Side-chain swaps in a minibinder against a NUDIX domain-containing protein

The binder covers a patch of largely nonpolar strands and loops, bordered by arginines and a tryptophan, on a NUDIX domain-containing protein from Acidimicrobiales. Structures are computed, and every change in binding is a model's estimate rather than a measurement.

Target: MASDGAKSSKKGHKKAAQAPAAQITAKARRRHVERGRYSRAPVDRAAGGVVCHDGAVLVVHRPRYDDWSLPKGHLNRGESWEEAALREVREETGVRCAITSAPYPVSYLIASGVPKLVLFYAMAPTKVPKRLAGDPREVDEVAWWDIADAVRALSYETEREACAALTISHLRRRSSAAG

Starting binder, 75 residues: MSPLLREAFKKFIKVELPNFDDEDIEELIEFIVDKMKSEGVEITIDAFIRVFDATFPDDDDSDDDDDDDDEYRRR

Backbone model:
Amino acid sequence: MASDGAKSSKKGHKKAAQAPAAQITAKARRRHVERGRYSRAPVDRAAGGVVCHDGAVLVVHRPRYDDWSLPKGHLNRGESWEEAALREVREETGVRCAITSAPYPVSYLIASGVPKLVLFYAMAPTKVPKRLAGDPREVDEVAWWDIADAVRALSYETEREACAALTISHLRRRSSAAG
Amino acid sequence: MSPLLREAFKKFIKVELPNFDDEDIEELIEFIVDKMKSEGVEITIDAFIRVFDATFPDDDDSDDDDDDDDEYRRR
């Protein structure tokens, strides 16, 4: 009972998939070297959070830019993206959190032409403080906005998108009413 | 791997290697992820970046002190 005739492993002479991957890495490295003077120009790295609690999202007002935005900030040397996100949320809002998602990436150019990459994580507070307190050097107001308000009224389109993407699981929790 | 994580990998590479076309980006992701899998490393953004930095080990930029999120970001 030899039912292994499906070994139509014909065309086994296609081992190129492994070699191309190895060669593309050498090729990619060579392109990077040839373009190095402009392809790895300074890049800002920052991380932050979409902190959800009771259908609301934690937002901050920054007087320097007169904006309402998600809490975020630069990575410290040697810091992981998740460590930076949690630290910046705590520093700017006073809220300690746990990360609940893979990150949502945002990129843009700042005024100097330098590219910036921000990773936003969905978060849940581990403790909700009675009063929200920002770091007064950066933030003069911290607030909870309903998710819908944050998705519409955060100052930056990319952060409205991050907020929408990272709050979708809140909406799905209602659909498991049987549980 | 989640679609969110794959998007993070793509955006990271686009920022760090802006002249890579989409095909090169996808192949680089595949290479890095395959390497992570072969080493038994969890597929996370931190591990991905670590492998990327080892592949392109040239880093000479210094961080600016304050965050420069200025008002020119598209509102």

Initially, binder helix 1 lies across target V43, P105 and L117, helix 3 meets target R40 and W81, and an acid-rich tail reaches target Y156. Each step alters the parent, the best design so far.

Step 1. F31L/I49M/D69I changes an unengaged helix 2 residue, a helix 3 residue against target W81, and a tail aspartate grazing target Y65. Predicted binding is about unchanged, and the parent stays. In a shifted pose, L31 brushes target A28, M49 keeps W81 and I69 rests on Y65. The extra nonpolar contact brings no evident benefit.

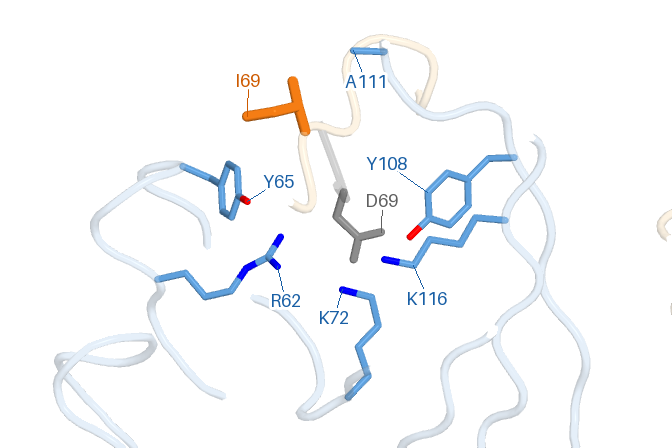
D69I near target Y65 and Y108, with the old side chain gray, the new one orange and target residues blue. In every panel, a dashed line is a polar contact in that particular model; the text counts only contacts that most of the models share.

Step 2. N19F/F31L alters a loop position and helix 2, neither with a steady target contact. With both swaps in place, the modelled binder roughly matches the parent, which is retained. F19 meets target H32, and L31 meets target P20 and I24, but greasy contacts here seem to add little.

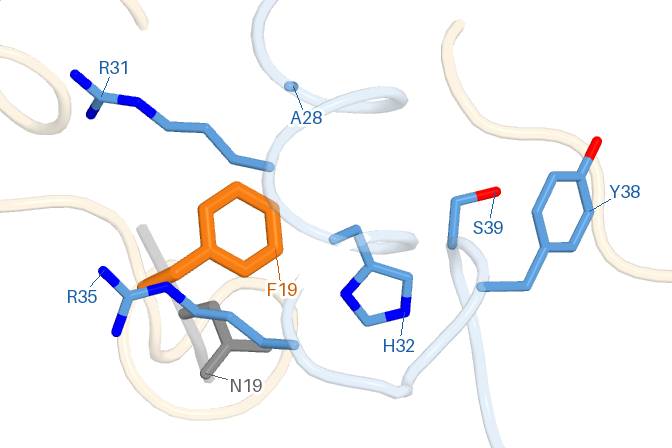
N19F near target R31, H32 and Y38.

Step 3. E16L/E27M/D67Q removes three acids: E16 in helix 1 pairs with target R40 and R45, E27 in helix 2 is free, and tail residue D67 skims target Y65 and H74. Binding would probably be compromised, so the swaps are dropped. No reliable pose emerges. Losing negative charge against an arginine-rich surface may matter, but no single swap can be blamed.

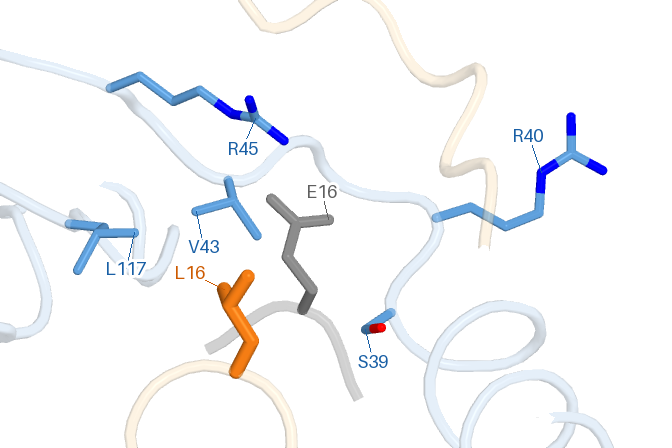
E16L near target R40, V43 and R45.

Step 4. D66L/D68Y replaces two tail aspartates, one near the like-charged target E138 and one grazing target Y65. It makes little difference to predicted binding and is not kept. L66 only brushes target D44 and I110, and Y68 still grazes Y65. Neither appears buried enough to profit from being hydrophobic.

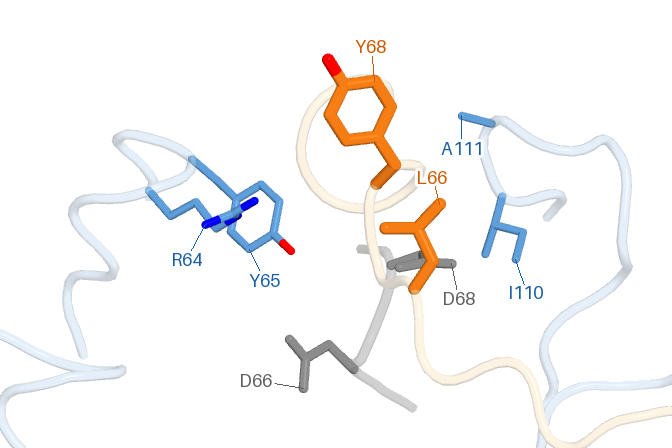
D66L/D68Y near target R64, Y65 and I110.

Step 5. D24P/E27Q/D70E changes two unengaged helix 2 acids and a tail residue lightly touching target I110 and Y156. Computed binding weakens, and the parent stands. The pose is too uncertain to give contacts. Proline may disturb the helix, though this variant also shares the loss of E27 with step 3.

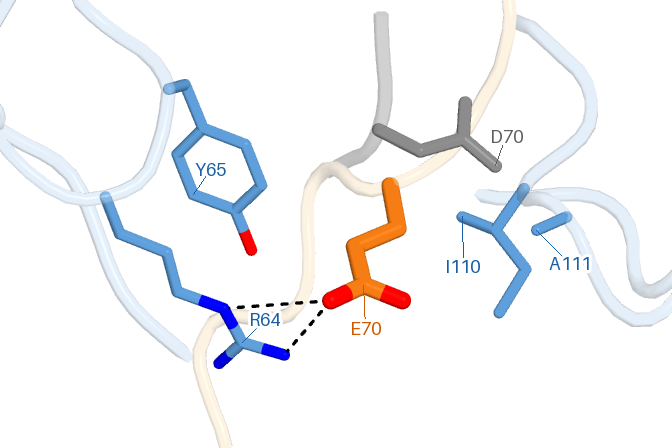
D70E near target Y65, I110 and A111.

Step 6. L17Y/P57W puts aromatics in two loops, where L17 lies against target R40 and P57 skims target R29. The variant is predicted to perform about as well as the parent and is set aside. The binder shifts, bringing Y17 to target A28 and W57 to target H32, while binder E16 loses its salt bridge and F56 its backbone hydrogen bond to R40. Gains and losses plausibly cancel.

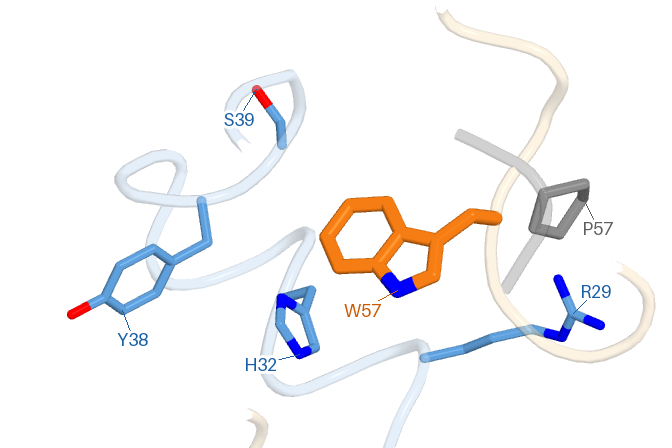
P57W near target R29, H32 and Y38.

Step 7. L4M/D70S changes a helix 1 leucine loosely touching target A102, P103, Y104 and L166, and the tail aspartate beside target I110 and Y156. Binding would probably be unaffected, and neither swap is adopted here. Flexible M4 settles against A102, Y104 and L166, while S70 stays marginal. The closer fit yields no clear gain.

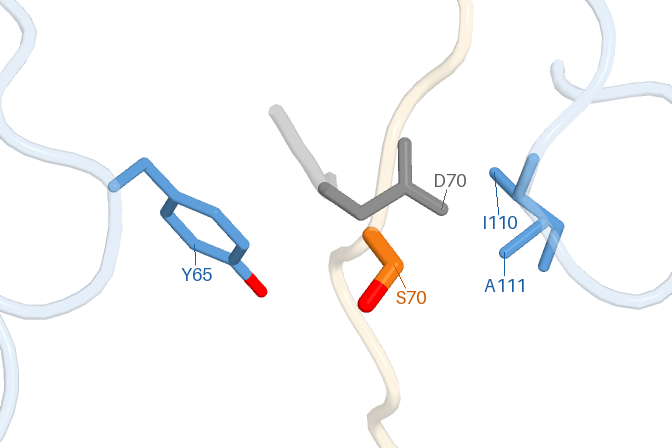
D70S near target Y65, I110 and A111.

Step 8. F31E/R74Q alters the unengaged helix 2 phenylalanine and a tail arginine grazing target Y156 and E157. The pair helps predicted binding and becomes the parent. In a shifted pose, binder E31 forms a salt bridge with target R31 and a hydrogen bond with target H32, and binder D24 pairs with target R35. Q74 remains peripheral. An acid plausibly suits this basic stretch better than leucine did, although the two swaps are not separated.

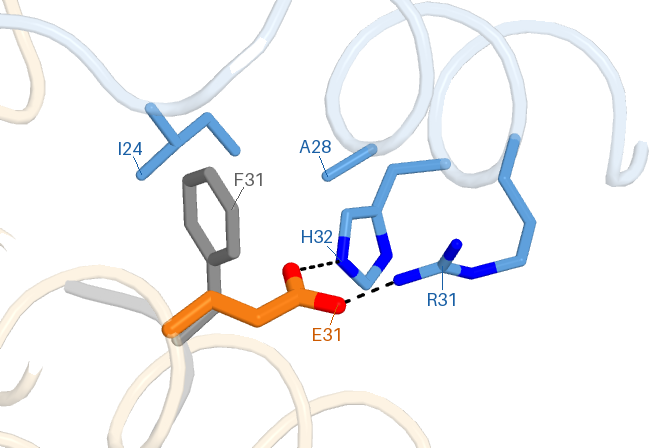
F31E near target R31 and H32, with the old binder laid onto the new pose.

Step 9. E16S/D59G changes a free loop aspartate and E16, which now pairs with target R40 and R45, touches target V43 and bonds backbone to backbone with target A41. Computed binding strengthens, and both swaps carry forward. S16 keeps only the backbone bond, and G59 has no steady contact. The binder moves, seating its L4 on target A102, P103 and Y104 while helix 2 loses contacts. The E16 salt bridges are thus dispensable here; a small side chain, unlike leucine, may let helix 1 settle.

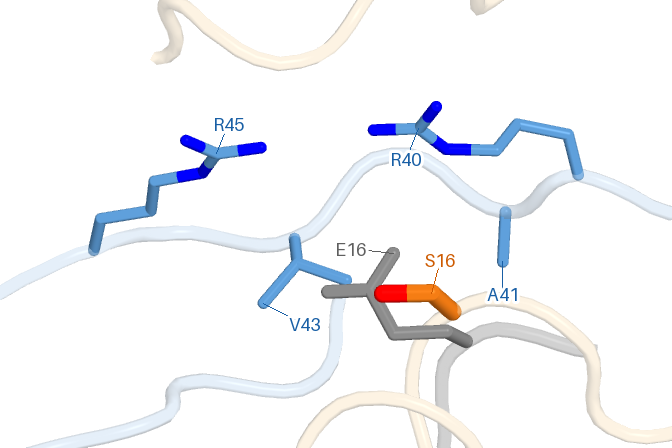
E16S near target R40, A41 and R45.

Step 10. E27D/R75Q shortens the helix 2 acid paired with target R31 and replaces the terminal arginine, which hydrogen-bonds to target Y65, Y156 and R160. The modelled binder is about level with the parent, which remains. D27 merely brushes target H32 and R35, and Q75 disengages. In the shifted pose, new contacts from binder K35 and E39 to target A22 may compensate.

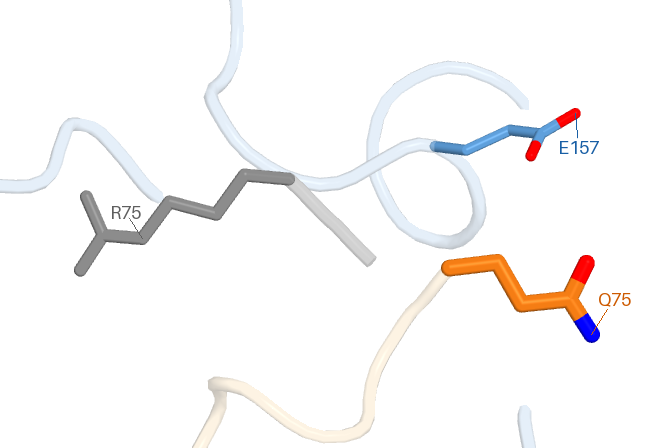
R75Q near target E157, with the old binder laid onto the new pose.

Step 11. D46E/F56L/D69G alters three engaged residues. D46 in helix 3 touches target S80 and bonds to the target W81 backbone, loop residue F56 lies on target H32 with a backbone bond to target R40, and D69 rests on target I110. Binding would probably be severely compromised, and the variant is rejected. The longer E46 trades its W81 bond for one to target Y121 and approaches the like-charged target E82. L56 moves to target Y38, keeping the R40 bond, and G69 makes only faint contacts. Repulsion and the lost aromatic ring are both plausible causes.

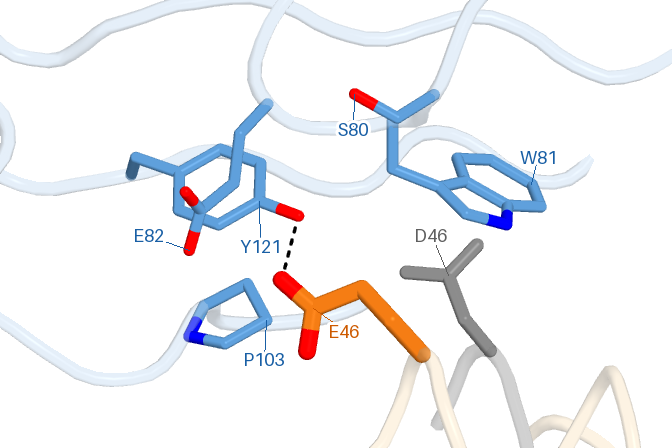
D46E near target W81, E82 and Y121.

Step 12. L4F/A8V enlarges two helix 1 residues, L4 on target A102, P103 and Y104, and A8 on target P105. This hurts predicted binding and is discarded. V8 adds target P103 and L119, but F4 keeps only A102. Binder L5 and I45 lose P103, and binder D46 loses packing on target W81, suggesting that the bulk wedges the helices away.

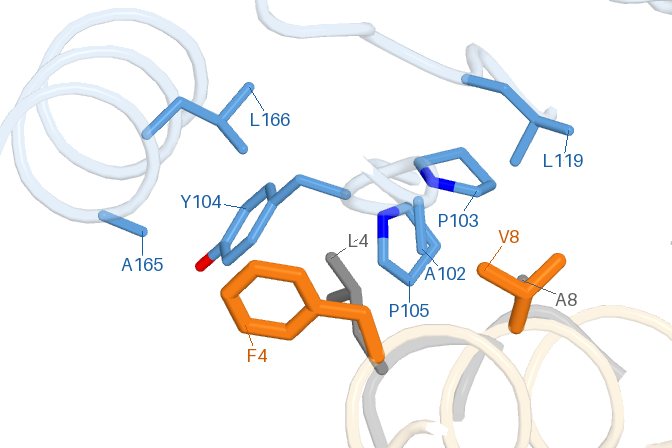
L4F/A8V near target A102, P103 and P105.

Step 13. F52Y/F56L changes F52, in helix 3 against target R40, and F56, on target H32 and bonded to R40. Computed binding falls sharply, so the parent is kept. Y52 still touches R40 and L56 touches H32, but the backbone bond is no longer seen. Both large losses share F56L, which implicates it without isolating it.

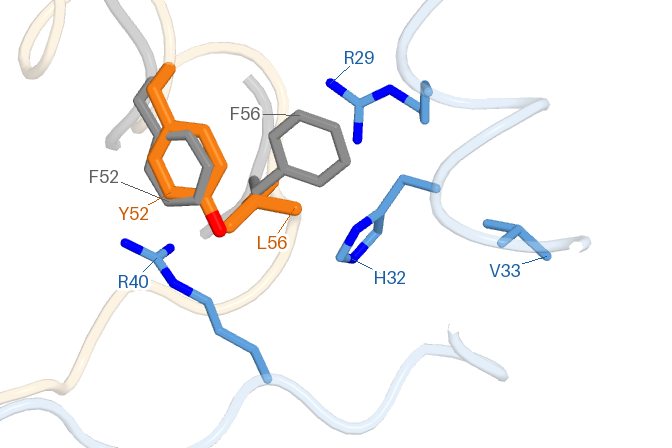
F52Y/F56L near target H32, V33 and R40.

Step 14. L4M/T55K/S62I changes L4 on target A102, P103 and Y104, a helix 3 threonine skimming target R29, and a loop serine on target P42. The variant is predicted to outperform the parent and replaces it. M4 adds target L166, I62 adds target V114, and K55 has no steady contact. Broader nonpolar packing may explain the gain, but L4M cannot take the credit, having appeared in the neutral step 7.

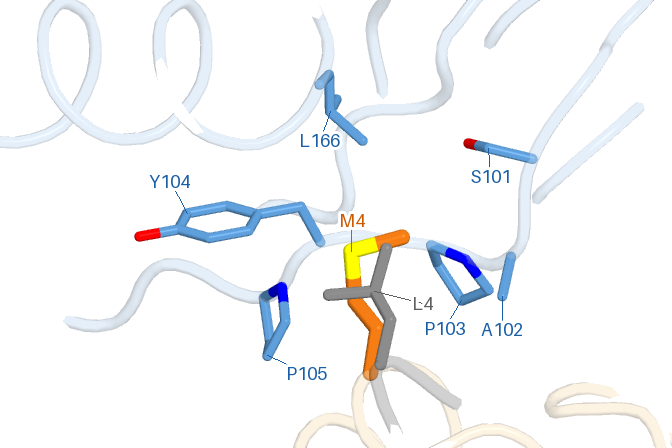
L4M near target A102, Y104 and L166.

Step 15. I49E/R73D introduces two acids. I49 lies against target W81, while tail residue R73 touches target Y108 and Y156 and pairs with target E159, but sits near the positive target R62 and K72. Binding would probably improve, and both swaps are kept. E49 forms a salt bridge with target R45 and a hydrogen bond with W81, which methionine did not. D73 moves to target I110 and A111, bonding to the latter's backbone, and binder E71 pairs with target K72 and K116. Better charge matching at either site could be responsible.

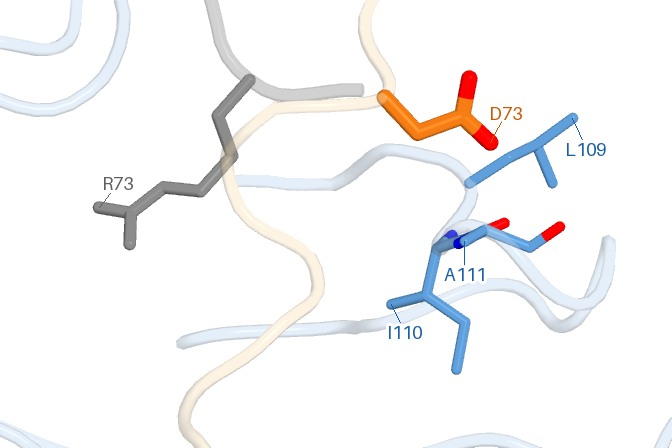
R73D near target I110 and A111, with the old binder laid onto the new pose.

The best design, L4M/E16S/F31E/I49E/T55K/D59G/S62I/R73D/R74Q, has a confidently modelled interface and is predicted to bind far better than the start.

Final binder: MSPMLREAFKKFIKVSLPNFDDEDIEELIEEIVDKMKSEGVEITIDAFERVFDAKFPDGDDIDDDDDDDDEYDQR

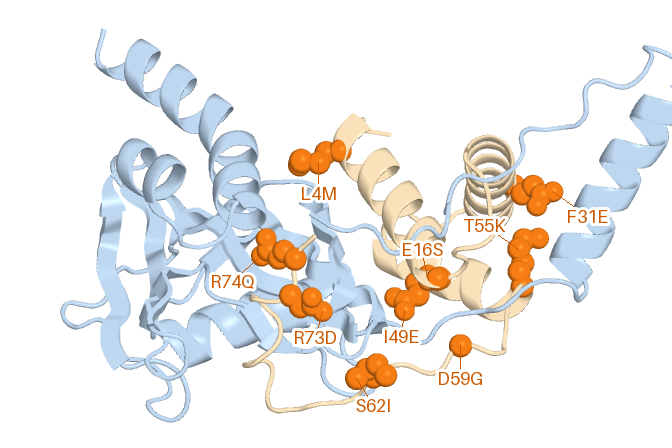
The final complex, with the target pale blue, the binder pale orange and changed side chains as orange spheres.

The predictions favor a close-fitting nonpolar helix 1: methionine or leucine at binder position 4 against target A102 to Y104, alanine at 8 on target P105, F12 on target L117 and V15 on target V43. Serine suffices at 16, where the backbone bonds to target A41, and isoleucine at 62 suits target P42.

Around target R40, R45 and W81, they favor binder D53 and E49 for salt bridges, the short D46 for a backbone bond, and phenylalanines at 52 and 56. Acids also suit binder positions 27 and 71, facing target R30 and K72, and are favored at 31 and 73, although E31 ends near the like-charged target E34.

The models discourage extra bulk at 4 and 8 together, a longer acid near target E82, leucine at 56, and stripping acids from helix 2, while added hydrophobes at the margins often bring nothing. Since swaps always come in groups, each single-position preference remains an inference.